Our target is bacterial holo-[acyl-carrier-protein] synthase, the enzyme that attaches the phosphopantetheine arm to acyl carrier protein. The site is mostly a face of beta strands, mixing hydrophobic and polar side chains.

Here is the target: MIVGIGIDIVEISRIEETIARFGDRFLRRVFTPAEIAYCQRAAHPAERFAARFAAKEAALKALGTGKRGGIRWHDVEIVPSPSGQPRIELHARAHERLRALGGRRAHVSLSHGRDLAVAQVVLEG

And here is our starting helical minibinder: DKKYEKAKKIVKKYISKLDKKTRKLYLQAIKEFASIPGVSKKFAKKFAKNLAKVIKIIGDPKVLKKHAKEVIKVFKKMKKRLLQ

The predicted pose of the binder on its target:
């Protein structure tokens, strides 16, 4: 049973510009320390950051609350897996919202081109 | 054209069993994506593979119809933003 779906697309250059303007303040507001460390190891960190930003937006859409309900950026975390496929973890109020929808699992897919990153989230009960 | 056709080929297998209206929505979604400035043939192919995986996970025809509409909406918004 599917209890939520979301998709988002972002410009990698917009994320790169935001990082250039606001630096660590932006990064720490949106991304967990583990996400920052992982993204910064890439040859093109902005690609990884943009994909994760899109995934967080897609997850919020799938949960159906937007910014309401007190869900923070860090409550949605994109985690590398041993298989190389990313996983999505929902914490705190995001997890509570998933359970309230009758959800048990979240799925994420990420892809990017030269200047665009796309993420999709599916919530399964 | 070529971006759309490659992506369509990948997704066609996964939408063939859906009702005609939902298949049409997914073909529209792929066309919208392929028309976004900056989407290369390689990127369209990668997205189509990910879309096929998502279609398989969802499974439910009613949810698939809603998903296809949301995909179209998101890509139209980005295209409008890039053309401003």
């Amino acid at each position: 049973m599917i209890v939520g779906i979301g998709i988002d697309i972002v410009e990698i250059s917009r994320i790169e510009e935001t990082i250039a303007r606001f630096g660590d303040r932006f990064l720490r507001r949106v991304f967990t320390p583990a996400e920052i460390a992982y993204c910064q190891r890439a040859a093109h960190p902005a690609e990884r950051f943009a994909a994760r930003f899109a995934a967080k937006e897609a997850a919020l859409k799938a949960l159906g609350t937007g910014k309401r309900g007190g869900i923070r950026w860090h409550d949605v975390e994109i985690v590398p897996s041993p298989s190389g496929q990313p996983r999505i973890e929902l914490h705190a109020r995001a997890h509570e919202r998933l359970r309230a929808l009758g959800g048990r699992r979240a799925h994420v897919s990420l892809s990017h081109g030269r200047d665009l990153a796309v993420a999709q989230v599916v919530l399964e009960g | 054209d070529k971006k759309y056709e490659k992506a369509k080929k990948i997704v066609k297998k996964y939408i063939s069993k859906l009702d005609k209206k939902t298949r049409k929505l997914y073909l529209q979604a792929i066309k919208e994506f392929a028309s976004i400035p900056g989407v290369s043939k390689k990127f369209a192919k990668k997205f189509a593979k990910n879309l096929a995986k998502v279609i398989k996970i969802i499974g439910d025809p009613k949810v698939l119809k809603k998903h296809a509409k949301e995909v179209i909406k998101v890509f139209k918004k980005m295209k409008k933003r890039l053309l401003q």

Every structure and effect on binding you will hear about is computed, with no experiment behind it. Each design modifies the best one so far, which we call the reference. Replacements are always in the binder, and I will mark target residues as such.

## Design 1: position 58

I58F is predicted to diminish binding. The isoleucine, on helix 3, rests against target I5 and V122. The phenylalanine meets target L116 and V118 instead, in a different pose, which suggests that the ring fits poorly at the original spot.

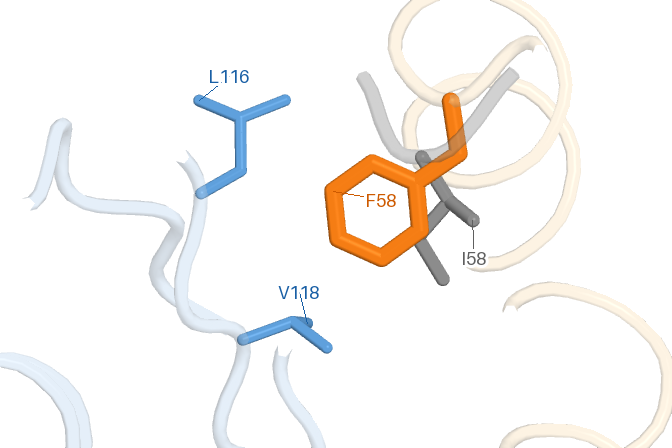
I58F near target L116 and V118, with the old binder overlaid on the new pose; in close-ups, old side chains are gray, new ones orange and target residues blue. Dashes in these pictures mark polar contacts in a single prediction; the text counts only contacts that most of the models share.

## Design 2: positions 59 and 71

With G59D+V71L, predicted affinity rises, and this becomes the reference. Loop position 59 makes no lasting target contact either way. On helix 4, position 71 stays against target I7, where the longer leucine may fit more snugly. Neighboring contacts rearrange too, and we cannot apportion the credit.

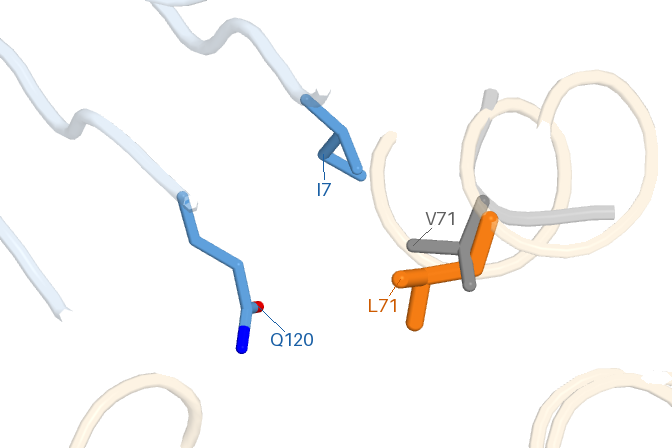
V71L with target I7 and Q120.

## Design 3: positions 53 and 71

K53T+L71K is expected to be a much weaker binder. No reliable pose emerges. K53 only grazes target Q85 in the reference, so the likelier culprit is the charge placed against hydrophobic target I7.

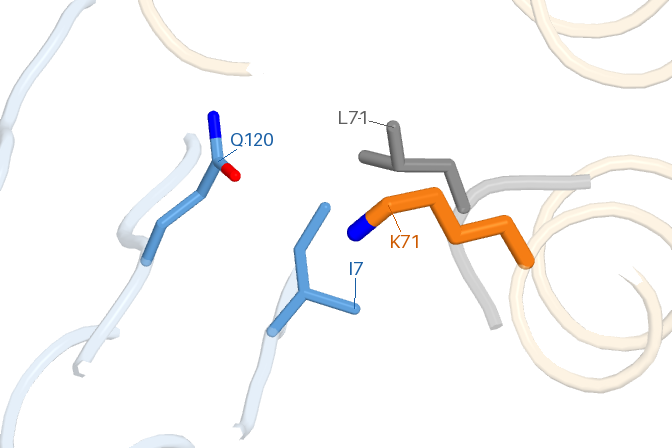
L71K with target I7 and Q120.

## Design 4: positions 74 and 81

Predicted affinity falls sharply with V74L+R81S. The model cannot place the binder confidently. Both replacements disturb helix 4: V74 lies along target I7, D8 and I9, and R81 forms a salt bridge with target E11. Either change could be responsible.

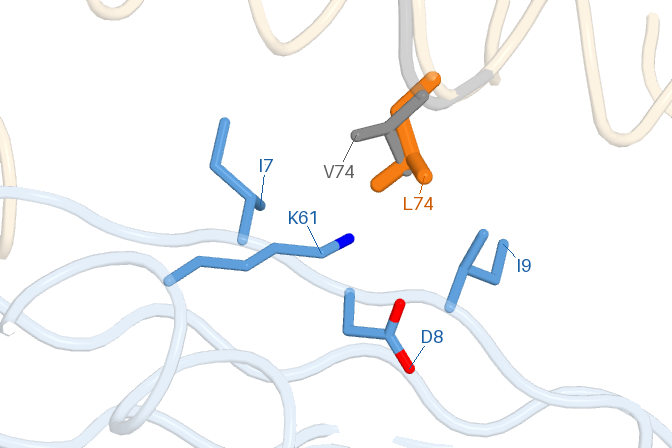
V74L with target I7, D8, I9 and K61.

## Design 5: positions 39 and 74

V39M+V74Y is predicted to diminish binding greatly, leaving the pose uncertain. Loop residue V39 only brushes target L116, whereas V74 sits directly on the strand carrying target I7. I suspect tyrosine is too bulky there, though the pair cannot prove it.

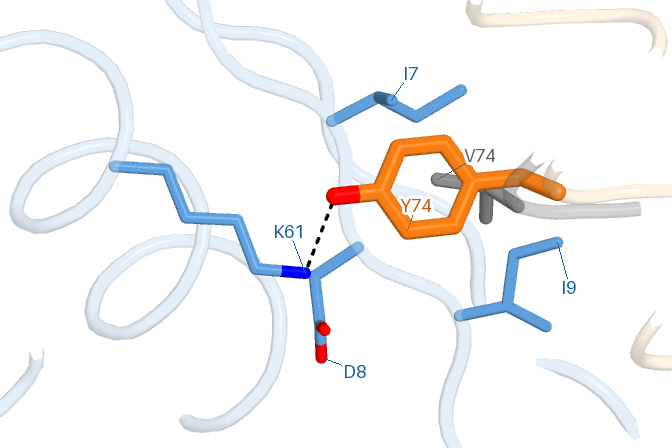
V74Y with target I7, D8, I9 and K61.

## Design 6: positions 43 and 51

For F43N+L51K, predicted affinity drops steeply. There is no dependable pose. On helix 3, F43 covers target S111, H112, G113, L116 and V118, a broad patch that a small polar asparagine probably cannot fill. L51 hardly reaches target Q120, but may support the binder's fold.

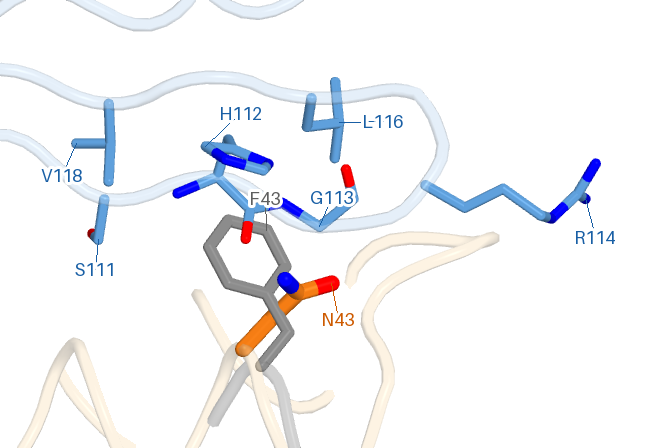
F43N overlaid on the earlier pose, with target S111, H112, G113, R114, L116 and V118.

## Design 7: positions 43 and 51

F43T+L51R is expected to be a far weaker binder, also without a settled pose. Again we lose the ring and put a charge at 51, so the two explanations remain entangled.

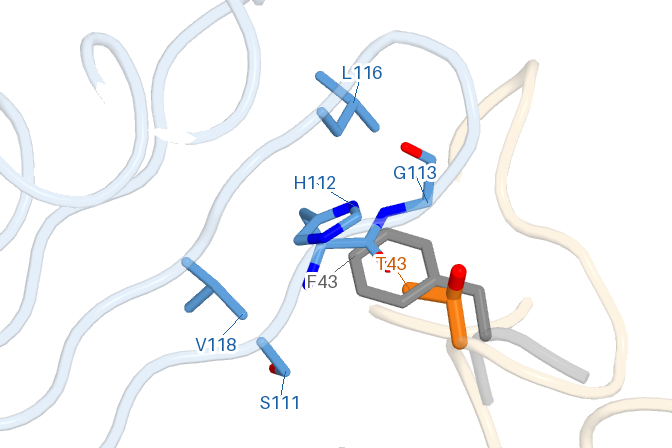
F43T overlaid on the earlier pose, with target S111, H112, G113, L116 and V118.

## Design 8: position 36

I36L is predicted to boost binding, and we carry it forward. In this loop, isoleucine merely skims target I9 and L116, while leucine settles against target L116. Moving the side chain's branch outward seems to improve the hydrophobic fit.

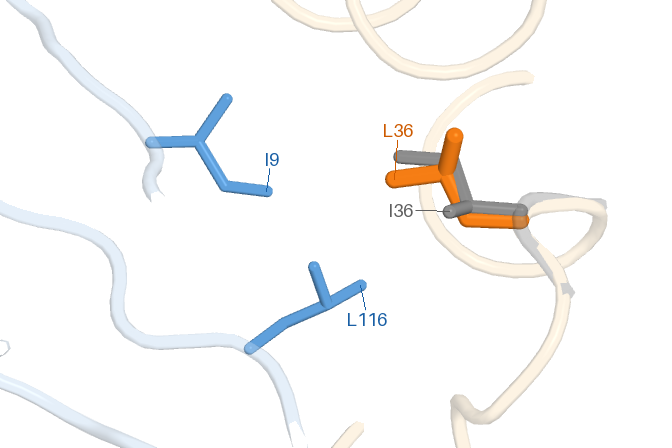
I36L with target I9 and L116.

## Design 9: position 74

V74T lowers predicted affinity. Threonine has nearly valine's shape and keeps the contacts with target I7, D8 and I9, although binder E70 loses target I7. The likely cost is a hydroxyl group in greasy surroundings.

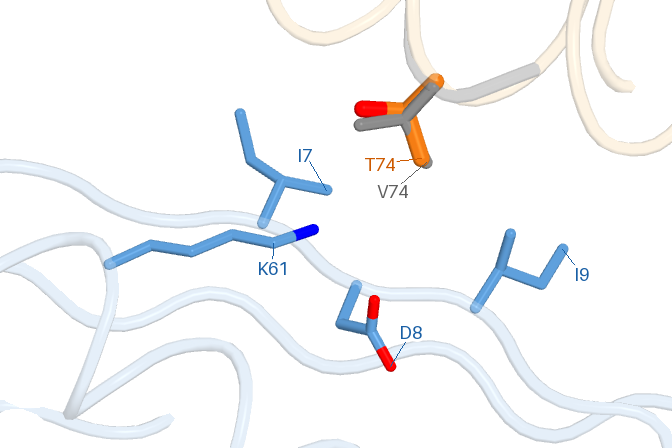
V74T with target I7, D8, I9 and K61.

## Design 10: position 63

V63F is expected to be a weaker binder. From helix 4, valine touches target I2, and the ring extends to target V3 and I5 as well. But binder F75 loses target V118, so the added bulk may cost fit farther along the helix.

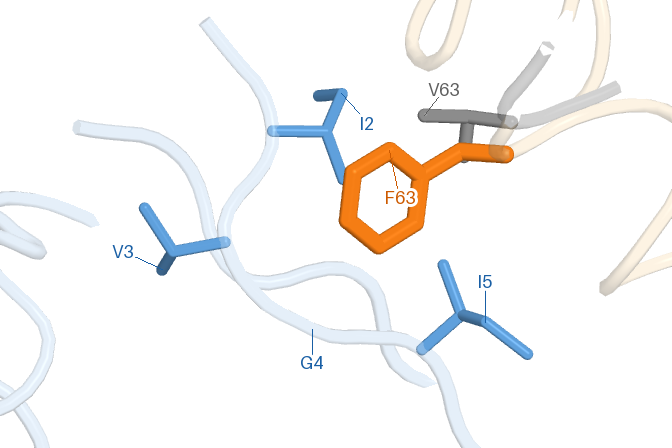
V63F with target I2, V3, G4 and I5.

## Design 11: position 58

With I58V, predicted affinity falls a long way. Valine keeps target V122 and adds target I2. Elsewhere, some contacts form, but binder K46 loses its hydrogen bond to the backbone of target H112, and binder K66 and H67 lose target I5 and I7, respectively. Perhaps the shorter side chain shifts the binder's seating.

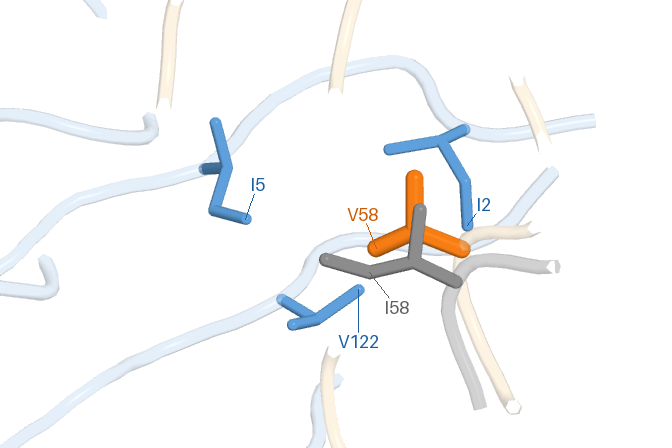
I58V with target I2, I5 and V122.

## Design 12: positions 54 and 70

V54S+E70L is predicted to boost binding greatly, giving us a new reference. On helix 3, valine simply leans on target Q120, whereas serine hydrogen-bonds to it. On helix 4, a glutamate beside target I7 becomes a leucine touching both target I5 and I7. Each replacement plausibly suits its partners, polar with polar and greasy with greasy, but neither is tested alone.

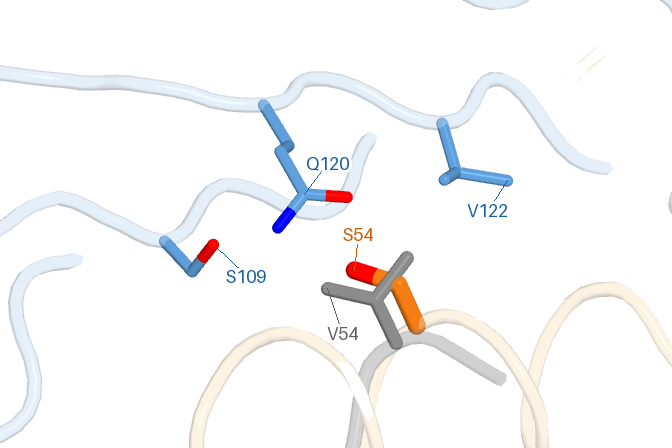
V54S with target S109, Q120 and V122.

## Design 13: positions 36 and 74

L36E+V74I brings a large fall in predicted affinity. Glutamate gives up leucine's contact with target L116, and isoleucine keeps target I9 but loses target I7. A charge in the loop and crowding at 74 could both contribute.

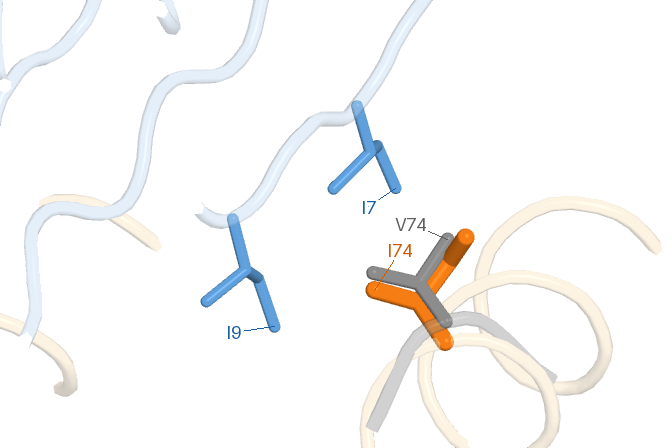
V74I with target I7 and I9.

## Design 14: positions 33 and 81

F33Y+R81Y is expected to be a much weaker binder. Its placement is unreliable. In the reference, F33 on helix 2 lightly touches target I9 and V118, and R81 sits near the like charge of target R14. Those contacts do not explain so large a loss.

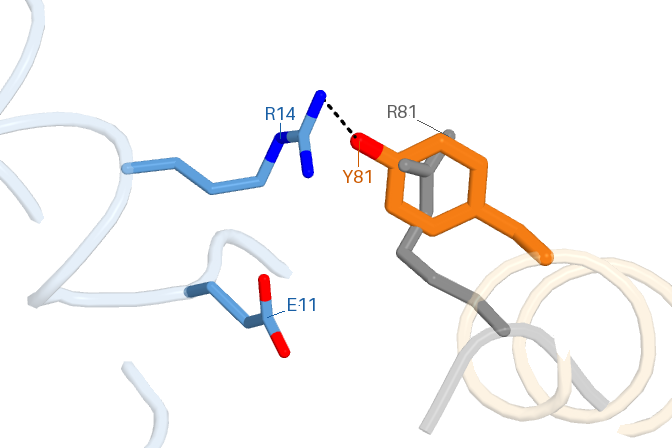
R81Y with target E11 and R14.

## Design 15: positions 50 and 78

N50D+M78K leaves predicted affinity about the same, so the reference stays. Aspartate keeps target S109 and adds a hydrogen bond to target S111. Methionine spans target I9, V10, E11 and L116; lysine retains target I9 and forms a salt bridge with target E11. Polar gains may offset lost packing.

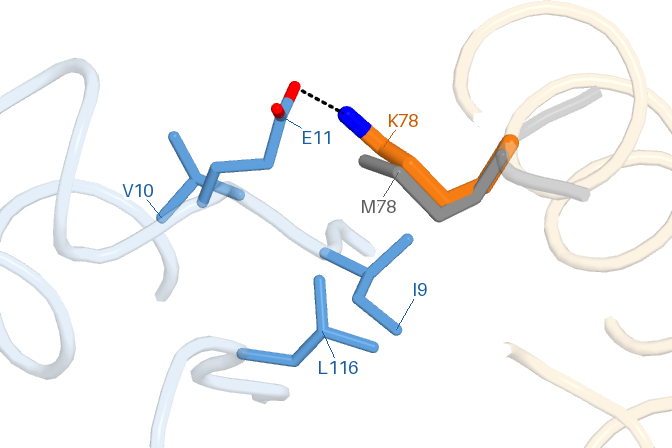
M78K with target I9, V10, E11 and L116.

## Design 16: positions 33 and 71

F33I+L71F is predicted to diminish binding severely. Position 33 remains marginal, while the ring at 71 reaches beyond target I7 to Q120. Binder N50 gains hydrogen bonds, but binder K46 loses its own, and binder I57 leaves target V122. The ring may displace helix 3, or removing F33 may disturb the fold.

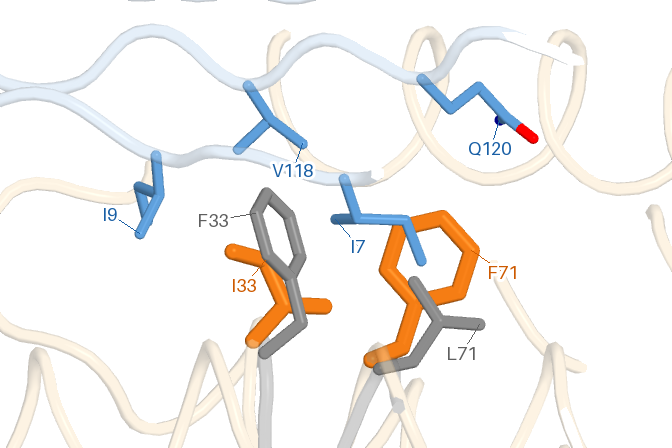
L71F and F33I with target I7, I9, V118 and Q120.

## Design 17: positions 53 and 56

With K53E+K56D, predicted affinity is essentially unchanged, and we keep the reference. The hydrogen bond from K53 to target Q85 fades to a glancing touch, and position 56 has no stable contact either way. These helix 3 charges appear to matter little.

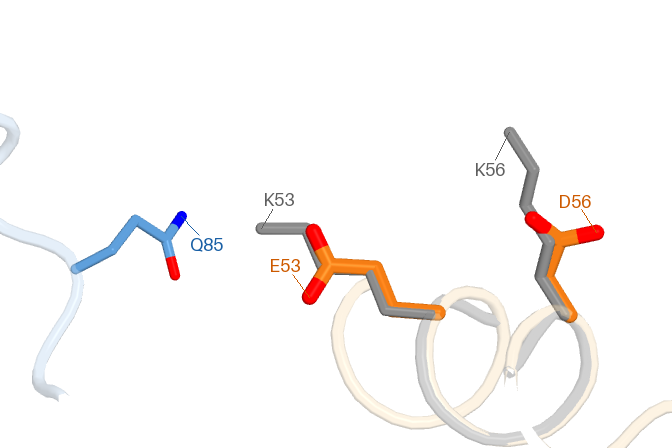
K53E and K56D with target Q85.

## Design 18: position 74

V74W is expected to be a far weaker binder. Valine nestles against target I7 and I9, but tryptophan yields no credible pose. This replacement comes alone, which strengthens the inference that room here is limited.

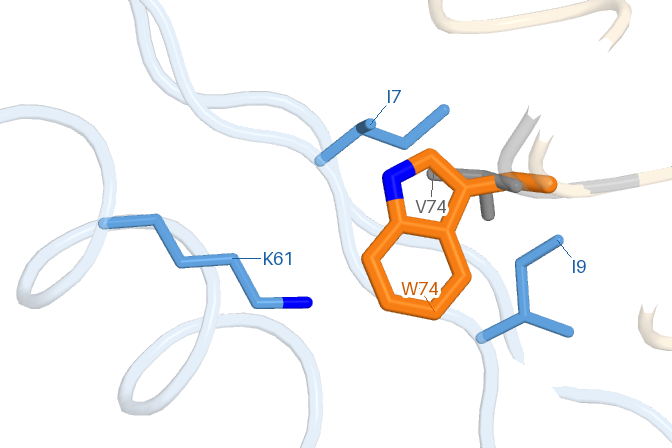
V74W with target I7, I9 and K61.

## What this target wants

The best overall is design 12, carrying I36L+V54S+G59D+E70L+V71L. Its modelled interface is confident, and it is expected to be a far stronger binder than the start.

Here is its sequence: DKKYEKAKKIVKKYISKLDKKTRKLYLQAIKEFASLPGVSKKFAKKFAKNLAKSIKIIDDPKVLKKHAKLLIKVFKKMKKRLLQ

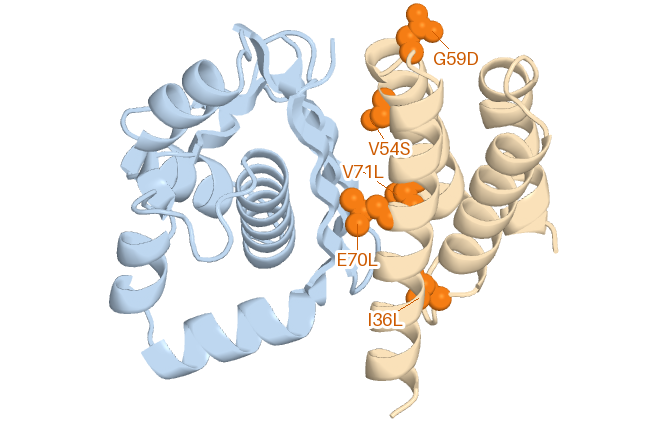
The final complex, with the target pale blue, the binder pale orange and side chains that differ from the start as orange spheres.

The predictions favor well-fitted hydrophobic side chains along target I2, I5, I7 and I9: isoleucine at binder position 58, valine at 63 and 74, and leucine at 70 and 71. They also favor leucine at 36 against target L116 and keeping the F43 ring over the patch around target H112. Polar groups suit polar partners, as with serine at 54 beside target Q120, and charge seems tolerated at 50, 53, 56 and 78.

What should we avoid? The predictions argue against aromatic rings at 58, 63 and 74, shortening 58, and even a valine-sized polar residue at 74. Less certainly, since the evidence comes from paired replacements, they discourage charge at 36, 51 or 71, a ring at 71, and replacing F33 or R81.